Researcher: How does an antibody grip a surface where charged side chains surround helical leucines and a loop rich in glycine and proline? That is the problem at this site on a putative NUDIX family NTP pyrophosphohydrolase from Phenylobacterium.

The target: MSAGKASSGANAGSAGLLVYRRRLDGPQVLLVHPGGPFWRGKELRAWSFPKGRIRQWEQPLAAARREFGEETGLEVDGPFLPLSPVRRSGGGLTFCWMTEADLDLSKARSNTFELMDRRGAPRSLPEIDAYEYCDAELALARIHKSLLPVLDEALRHLGVGPGRPVSGT

The starting Fv: VH: EVQLVESGAEVVKPGASVKMSCKASGYTFTKHSIHWIKQTPGQGLEWIGAIFPKNGRTSYTQKFKVKATLTSDKSSSTAYMQLSSLTSEDSAVYFCARLFNKLTGQIAYWGQGTSVTVSS VL: DIVMTQSPASLTVSLGQRATISCRASKSLSDSGSDDVHWYQQRPGQPPKLLIYLDLLLNSGVPARFNGSGSGTDFTLNIHPVEEEDAATYYCQHYSGGPVTFGSGTKLEIK

Predicted starting complex, target first:
């Protein structure tokens, strides 16, 4: 059974898109940095790719595309290559796809969330406060540890891994 | 493919110096540091230091700052380590190595090792 | 700075059983912005070989019976089922942007 079918009810899941582009010196992957004070100033193991909760009766790829749109304000058309799901710390799976797109990040805009400060006043903050195409070395250093297996699999599809040259130099 | 080929075994007398080499191929030599690691029987692996060939900058563990001198030659894609004032404690196998990812530090490429024996 | 301590220093495991090797950092690696540990296998007369990187990722060609895990100060390499070819010394390693720090090593023997 392919990994792409949403669980309902007892096994909440997430879905995400890993967007990449090709450059002469190797592939780059689009990573995003979470907004809010907890993550401010944290670079290593703090970045992610756009992802979020799968809604009831929503197909995982549809959820991945919806979350990408919500968190970036941008669209990707595919084709989409499925990646192996990873286990979430709170239970359930994260389903992931990769697709090629060279997006204009100057047009990226994040949805927002509310956070109460210690005095109980609401603050509206962006879900994502930075967007960057990262080369493989930087992506492996920045991405949250729980997503490392997804990123590693994506990079292997792009010809990157220990013991293999990233570029022909 | 990335390869690191080290110079051959050395037998030297106490008080002498030895200079070993590490010839790199399969990648752009100036883009990656060369690291040096000492291995003695029973004591495992010990990092000596590294050299970045693009600009010649070096870094050493405190223990080796006087003992070891790292240099490189861009034209031959070769890194060198000289060990001075040798004693029996310097008898070891010395590896050159290159990281795969300079930000996370996994060592994917190792030379075959240069054995140094200090005997009187 | 950071000292990586491995335990046990040696262990003997029956063919087909589980080997568990621990690596402990003297302080949390997360404070340096990375808590990543790499694992190496070294057979006698050979250079070390990268086995697991970034705590949990298998290097190319490494069989799935090797499994890495851990965070903070405590990291573990598991081998299950153990095979004869696994007789070797295993090292953990951390990198802090300059110095490379190796664990003390664990010799695995198969009986």

Modeller: Every structure and binding outcome here is a computed prediction, not a measurement. Numbering is sequential along each chain. Antibody residues carry VH or VL, and unlabelled residues are the target's. Each step is compared with the reference, the best design so far.

Researcher: What does VH G26E do in CDR-H1?

Modeller: It ranks about the same, so the reference stays. Neither glycine nor glutamate makes lasting contact with the target.

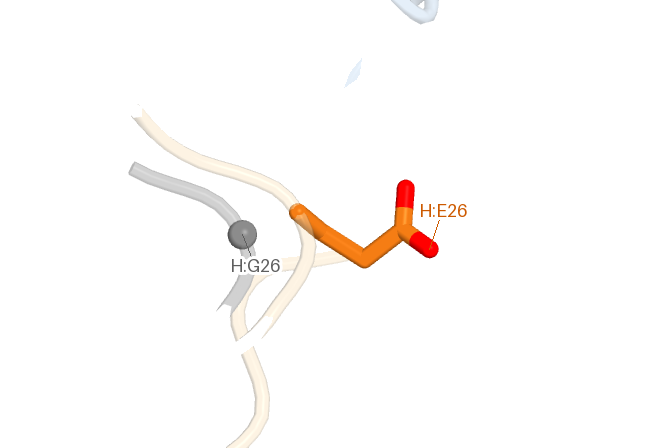
VH G26E, old side chain gray and new orange, with no target residue (otherwise blue) near enough to draw. Only one of the repeated predictions is pictured each time, with dashes for its possible hydrogen bonds; the text goes by what most predictions agree on, which may be fewer bonds.

Researcher: And VH T104R + VL D36E + VL N59R?

Modeller: Predicted affinity is far lower. In the reference, VH Thr104 rests on Ala141, VL Asp36 pairs with Arg45, and VL Asn59 grazes Arg156 and Pro162. The variant cannot be placed reliably, so no single substitution can be blamed.

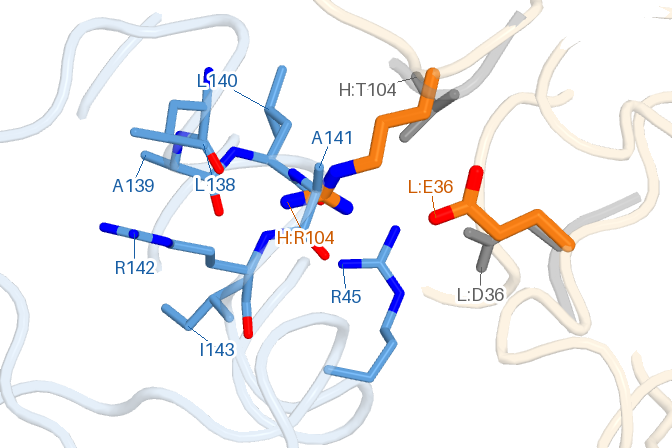
VH T104R + VL D36E, overlaid on the reference pose near Arg45 and Ala141.

Researcher: What about VH F100L + VH N101S + VL S34V?

Modeller: The ranking hardly moves, and the reference stays. In CDR-H3, VH Leu100 gives up the phenylalanine's packing on Gly161 and Pro162, while VH Ser101 still hydrogen-bonds to Glu137. VL Val34 meets Leu44 more fully than serine does, so loss and gain may cancel.

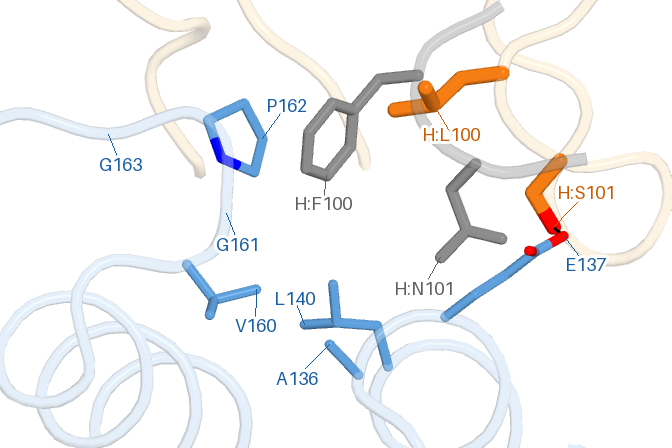
VH F100L + VH N101S beside Glu137, Gly161 and Pro162.

Researcher: How does VH N101R fare?

Modeller: It ranks far worse. VH Asn101 lies against Glu137 and bonds to its backbone, whereas arginine yields no dependable binding geometry. The long side chain may not fit, despite its complementary charge.

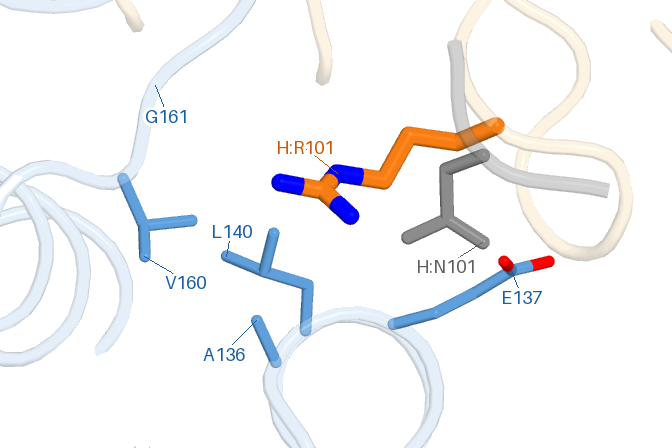
VH N101R near Ala136, Glu137 and Leu140.

Researcher: What happens with VL S60W in CDR-L2?

Modeller: Predicted affinity is far higher, and this becomes the reference. Serine only brushes the target, while tryptophan lies against Arg156, Gly163, Arg164 and Pro165. Its broad ring plausibly suits the arginines and exposed loop backbone. VH Ala108 and VL Leu50 also gain contact with Pro162.

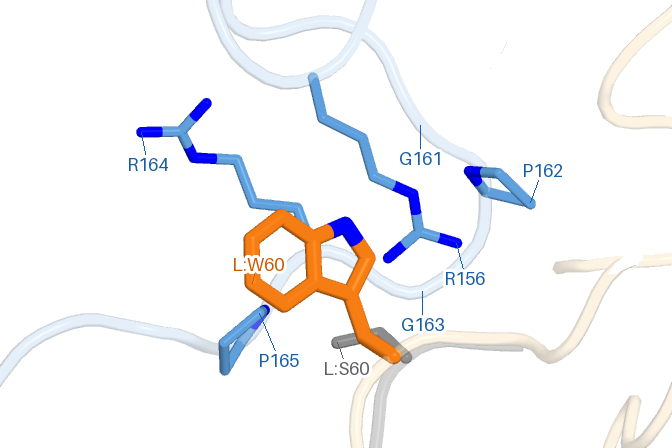
VL S60W with Arg156, Gly163, Arg164 and Pro165.

Researcher: And VH F100L alone, on that background?

Modeller: It underperforms in silico. Leucine keeps Pro162 but loses Gly161, and VH Ala108 and VL Leu50 come off Pro162. A flat ring seems to support this loop better than a branched chain.

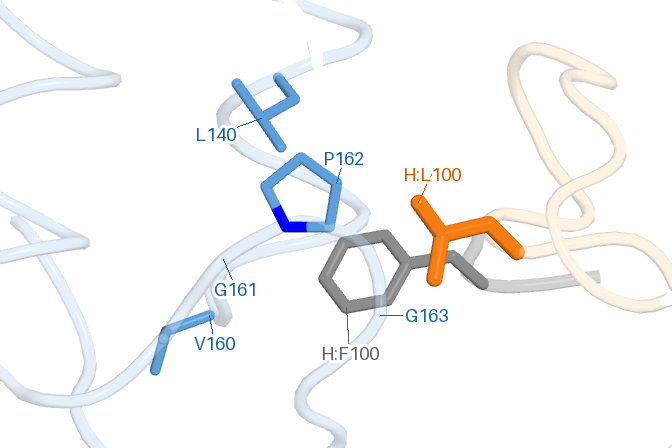
VH F100L beside Gly161 and Pro162.

Researcher: What does VL N59F do?

Modeller: It is far inferior by the score. In this reference, VL Asn59 hydrogen-bonds to the Gly163 backbone. Phenylalanine cannot, and settles on Pro162, as does VL Trp60, while VH Ala108 and VL Leu50 lose that proline. The new packing apparently cannot replace the old arrangement.

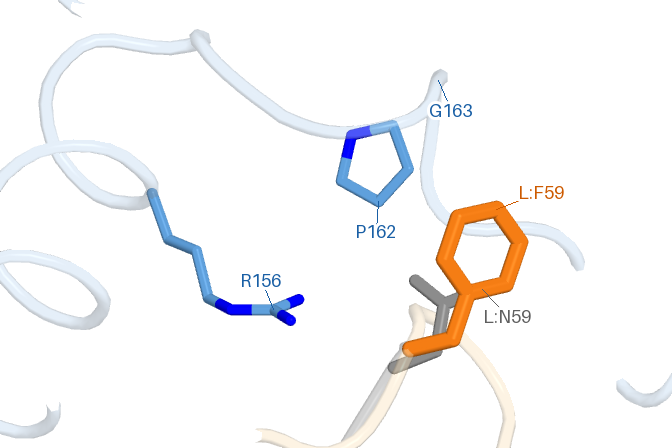
VL N59F near Arg156, Pro162 and Gly163.

Researcher: How about VH F100W + VH A108T?

Modeller: The pair ranks better and is carried forward. VH Trp100 keeps Gly161 and Pro162, reaches Leu140 and Val160, and hydrogen-bonds to the Gly161 backbone. VH Thr108 touches Pro162 as alanine does. The larger ring is the likelier cause, but neither substitution is isolated.

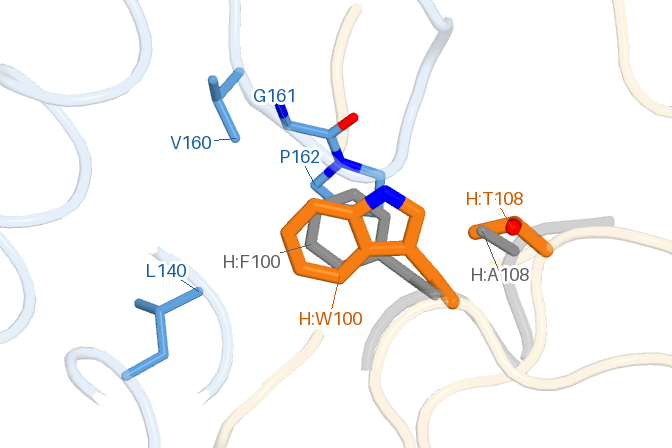
VH F100W + VH A108T with Leu140, Val160, Gly161 and Pro162.

Researcher: In CDR-L1, what comes of VL S32D + VL S34D + VL D36W?

Modeller: Predicted affinity is essentially unchanged, so the set is dropped. VL Asp32 gains a salt bridge to Lys42, VL Asp34 still only skims Leu44, and VL Trp36 trades the Arg45 salt bridge for packing on Arg45 and Ala141. VL Asp31 also pairs with Lys145. Such ion pairs may barely repay the cost of shedding water.

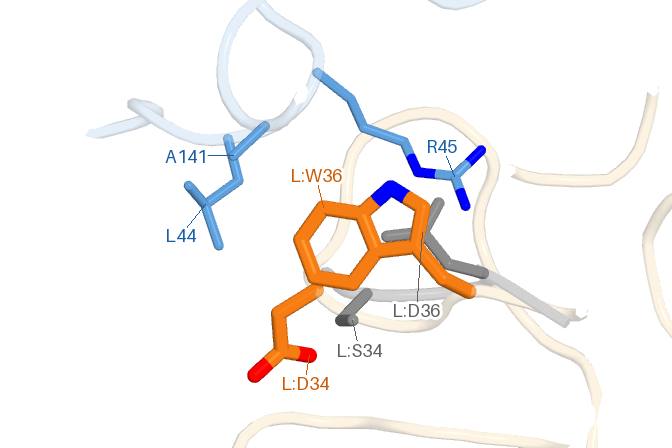
VL S34D + VL D36W near Leu44, Arg45 and Ala141.

Researcher: And VH L103T + VL Y53R?

Modeller: That ranks worse. VH Thr103 keeps Ala141 but loses the leucine's contact with Leu138. In the framework, VL Arg53 turns a hydrogen bond with Asp152 into a salt bridge, but puts positive charge near Arg156. Bonds to the Gly161 and Gly163 backbone also disappear. Lost packing and repulsion could both contribute.

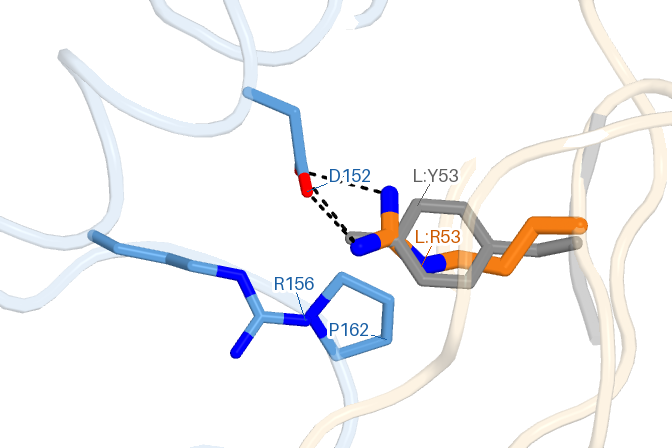
VL Y53R with Asp152, Arg156 and Pro162.

Researcher: Does VL D55E change anything?

Modeller: It is level by the score and is not kept. Either acid forms a salt bridge with Lys145, whose flexibility probably accommodates the extra length.

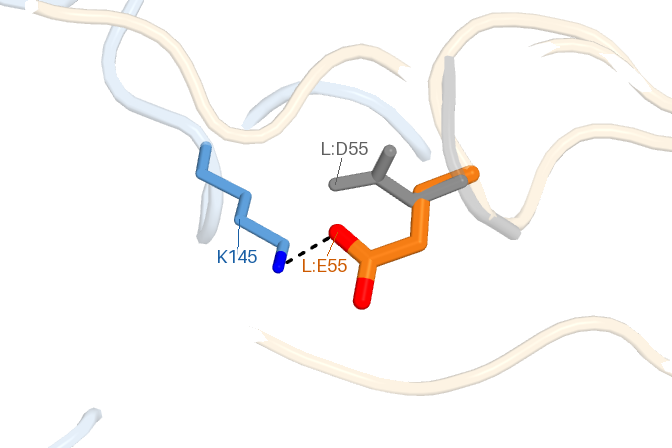
VL D55E beside Lys145.

Researcher: What about VL S34N?

Modeller: It ties with the reference, which stays. Asparagine, like serine, scarcely reaches Leu44.

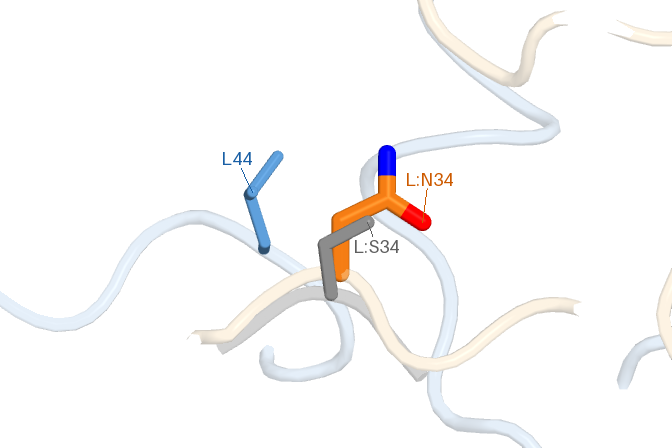
VL S34N beside Leu44.

Researcher: How does VL W60R compare?

Modeller: Predicted affinity is lower. Arginine retains Arg164 but loses the ring's contacts with Arg156, Gly161 and Gly163. Length alone seems insufficient, and a cation is probably unwelcome between arginines.

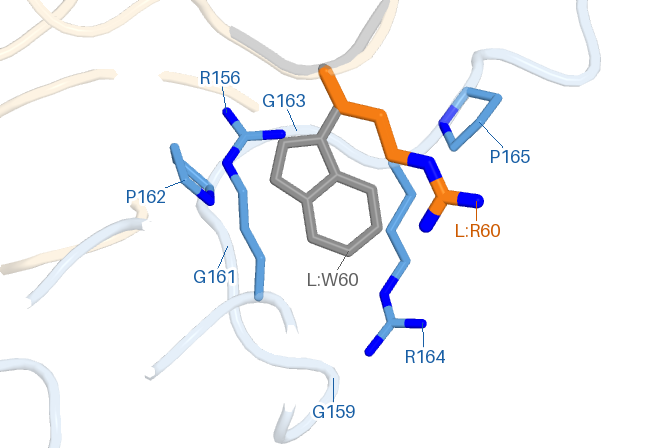
VL W60R near Arg156, Gly161, Gly163 and Arg164.

Researcher: And VH N101S by itself?

Modeller: It performs about equally in silico and is not adopted. Serine preserves packing and a hydrogen bond with Glu137, while neighbouring CDR-H3 contacts shuffle. A small polar residue appears sufficient.

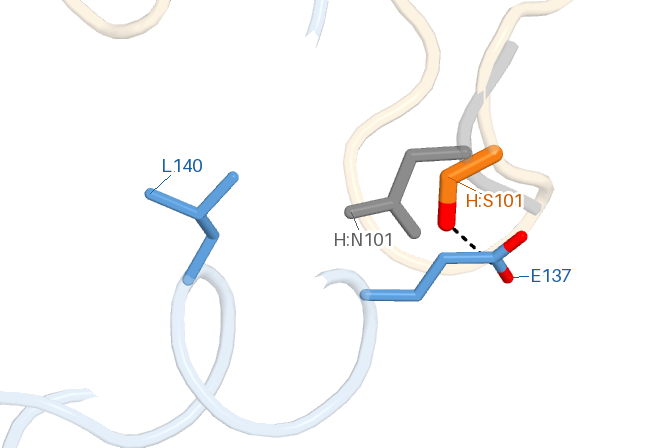
VH N101S with Glu137 and Leu140.

Researcher: What follows from VL Y53W + VL L57F?

Modeller: The pair underperforms badly in silico. VL Trp53 reaches Leu140 but forfeits the tyrosine's bond to Asp152, while VL Phe57 touches Leu148, Pro149 and Asp152 just as leucine does. VL Leu54 loses Leu140, and VL Asn59 its bond to Gly163. The added bulk may disturb an already snug fit.

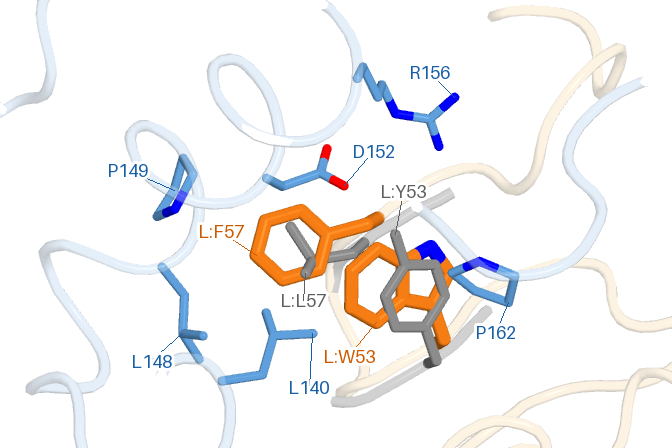
VL Y53W + VL L57F among Leu140, Leu148, Pro149 and Asp152.

Researcher: What of VH W100Y + VH N101L + VL W60S?

Modeller: It ranks far worse. VH Tyr100 keeps the Gly161 bond but loses Leu140 and Val160. VH Leu101 loses the bond to Glu137, although the adjacent VH backbone engages that residue. VL Ser60 hardly meets the target, and VL Leu58 loses its backbone bond to Arg156. Earlier steps suggest that removing VL Trp60 explains much of the drop.

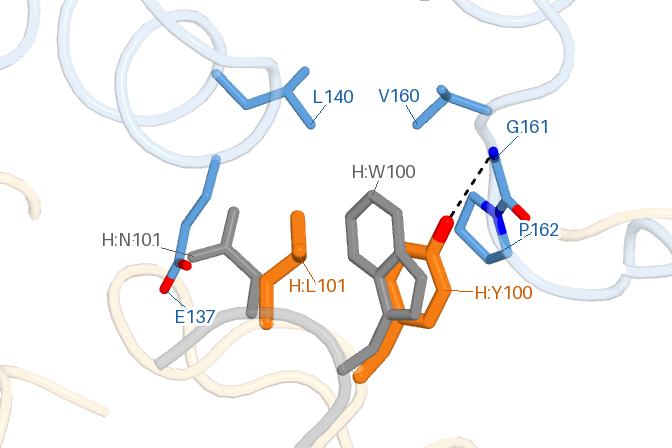
VH W100Y + VH N101L near Glu137, Leu140, Val160 and Gly161.

Researcher: And VH H32Y + VH Q106E + VL D36W?

Modeller: This is superior by the score and becomes the reference. In CDR-H1, VH Tyr32 hydrogen-bonds to Glu137, where histidine has no stable contact. VH Glu106, like glutamine, stays off the target. VL Trp36 covers Leu44, Arg45 and Ala141, while VL Asp55 takes over the Arg45 salt bridge. The VH Lys102 backbone gains a bond to Glu137, and VH Trp100 loses its bond to Gly161. VL D36W also appears in an earlier neutral set, so the credit belongs to the combination.

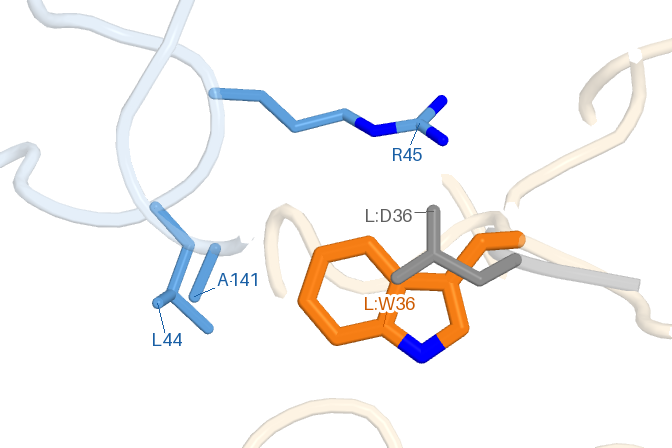
VL D36W with Leu44, Arg45 and Ala141.

Researcher: Which design is best overall?

Modeller: This one, with predicted affinity far higher than the start and a confidently modelled interface. It carries VH H32Y + F100W + Q106E + A108T and VL D36W + S60W.

Its sequence: VH: EVQLVESGAEVVKPGASVKMSCKASGYTFTKYSIHWIKQTPGQGLEWIGAIFPKNGRTSYTQKFKVKATLTSDKSSSTAYMQLSSLTSEDSAVYFCARLWNKLTGEITYWGQGTSVTVSS VL: DIVMTQSPASLTVSLGQRATISCRASKSLSDSGSDWVHWYQQRPGQPPKLLIYLDLLLNWGVPARFNGSGSGTDFTLNIHPVEEEDAATYYCQHYSGGPVTFGSGTKLEIK

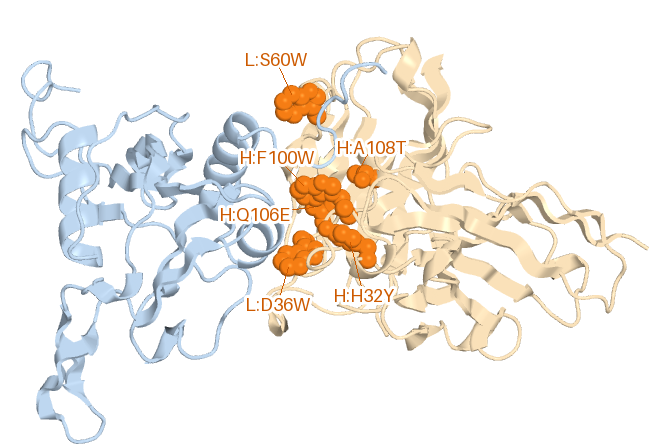
The final complex, target pale blue and antibody pale orange, with side chains that differ from the start as orange spheres.

Researcher: What does this target want from a binder?

Modeller: The predictions favor broad aromatic rings against the loop from Gly161 to Pro165. VL Trp60 has the clearest support, followed by VH Trp100, which arrives with VH Thr108. They also favor well-placed hydrogen bonds: VL Asn59 to Gly163, and asparagine or serine at VH 101 to Glu137.

Combined substitutions give less direct support for VH Tyr32 at Glu137, VL Tyr53 at Asp152, VL Trp36 over Arg45, and leucines at VH 103 and VL 57 against the helices. Either acid serves at VL 55, opposite Lys145.

They disfavor arginine at VH 101 or VL 60, leucine at VH 100, phenylalanine at VL 59, and enlarging VL 53 and VL 57 together. Extra salt bridges at the rim bring no evident gain.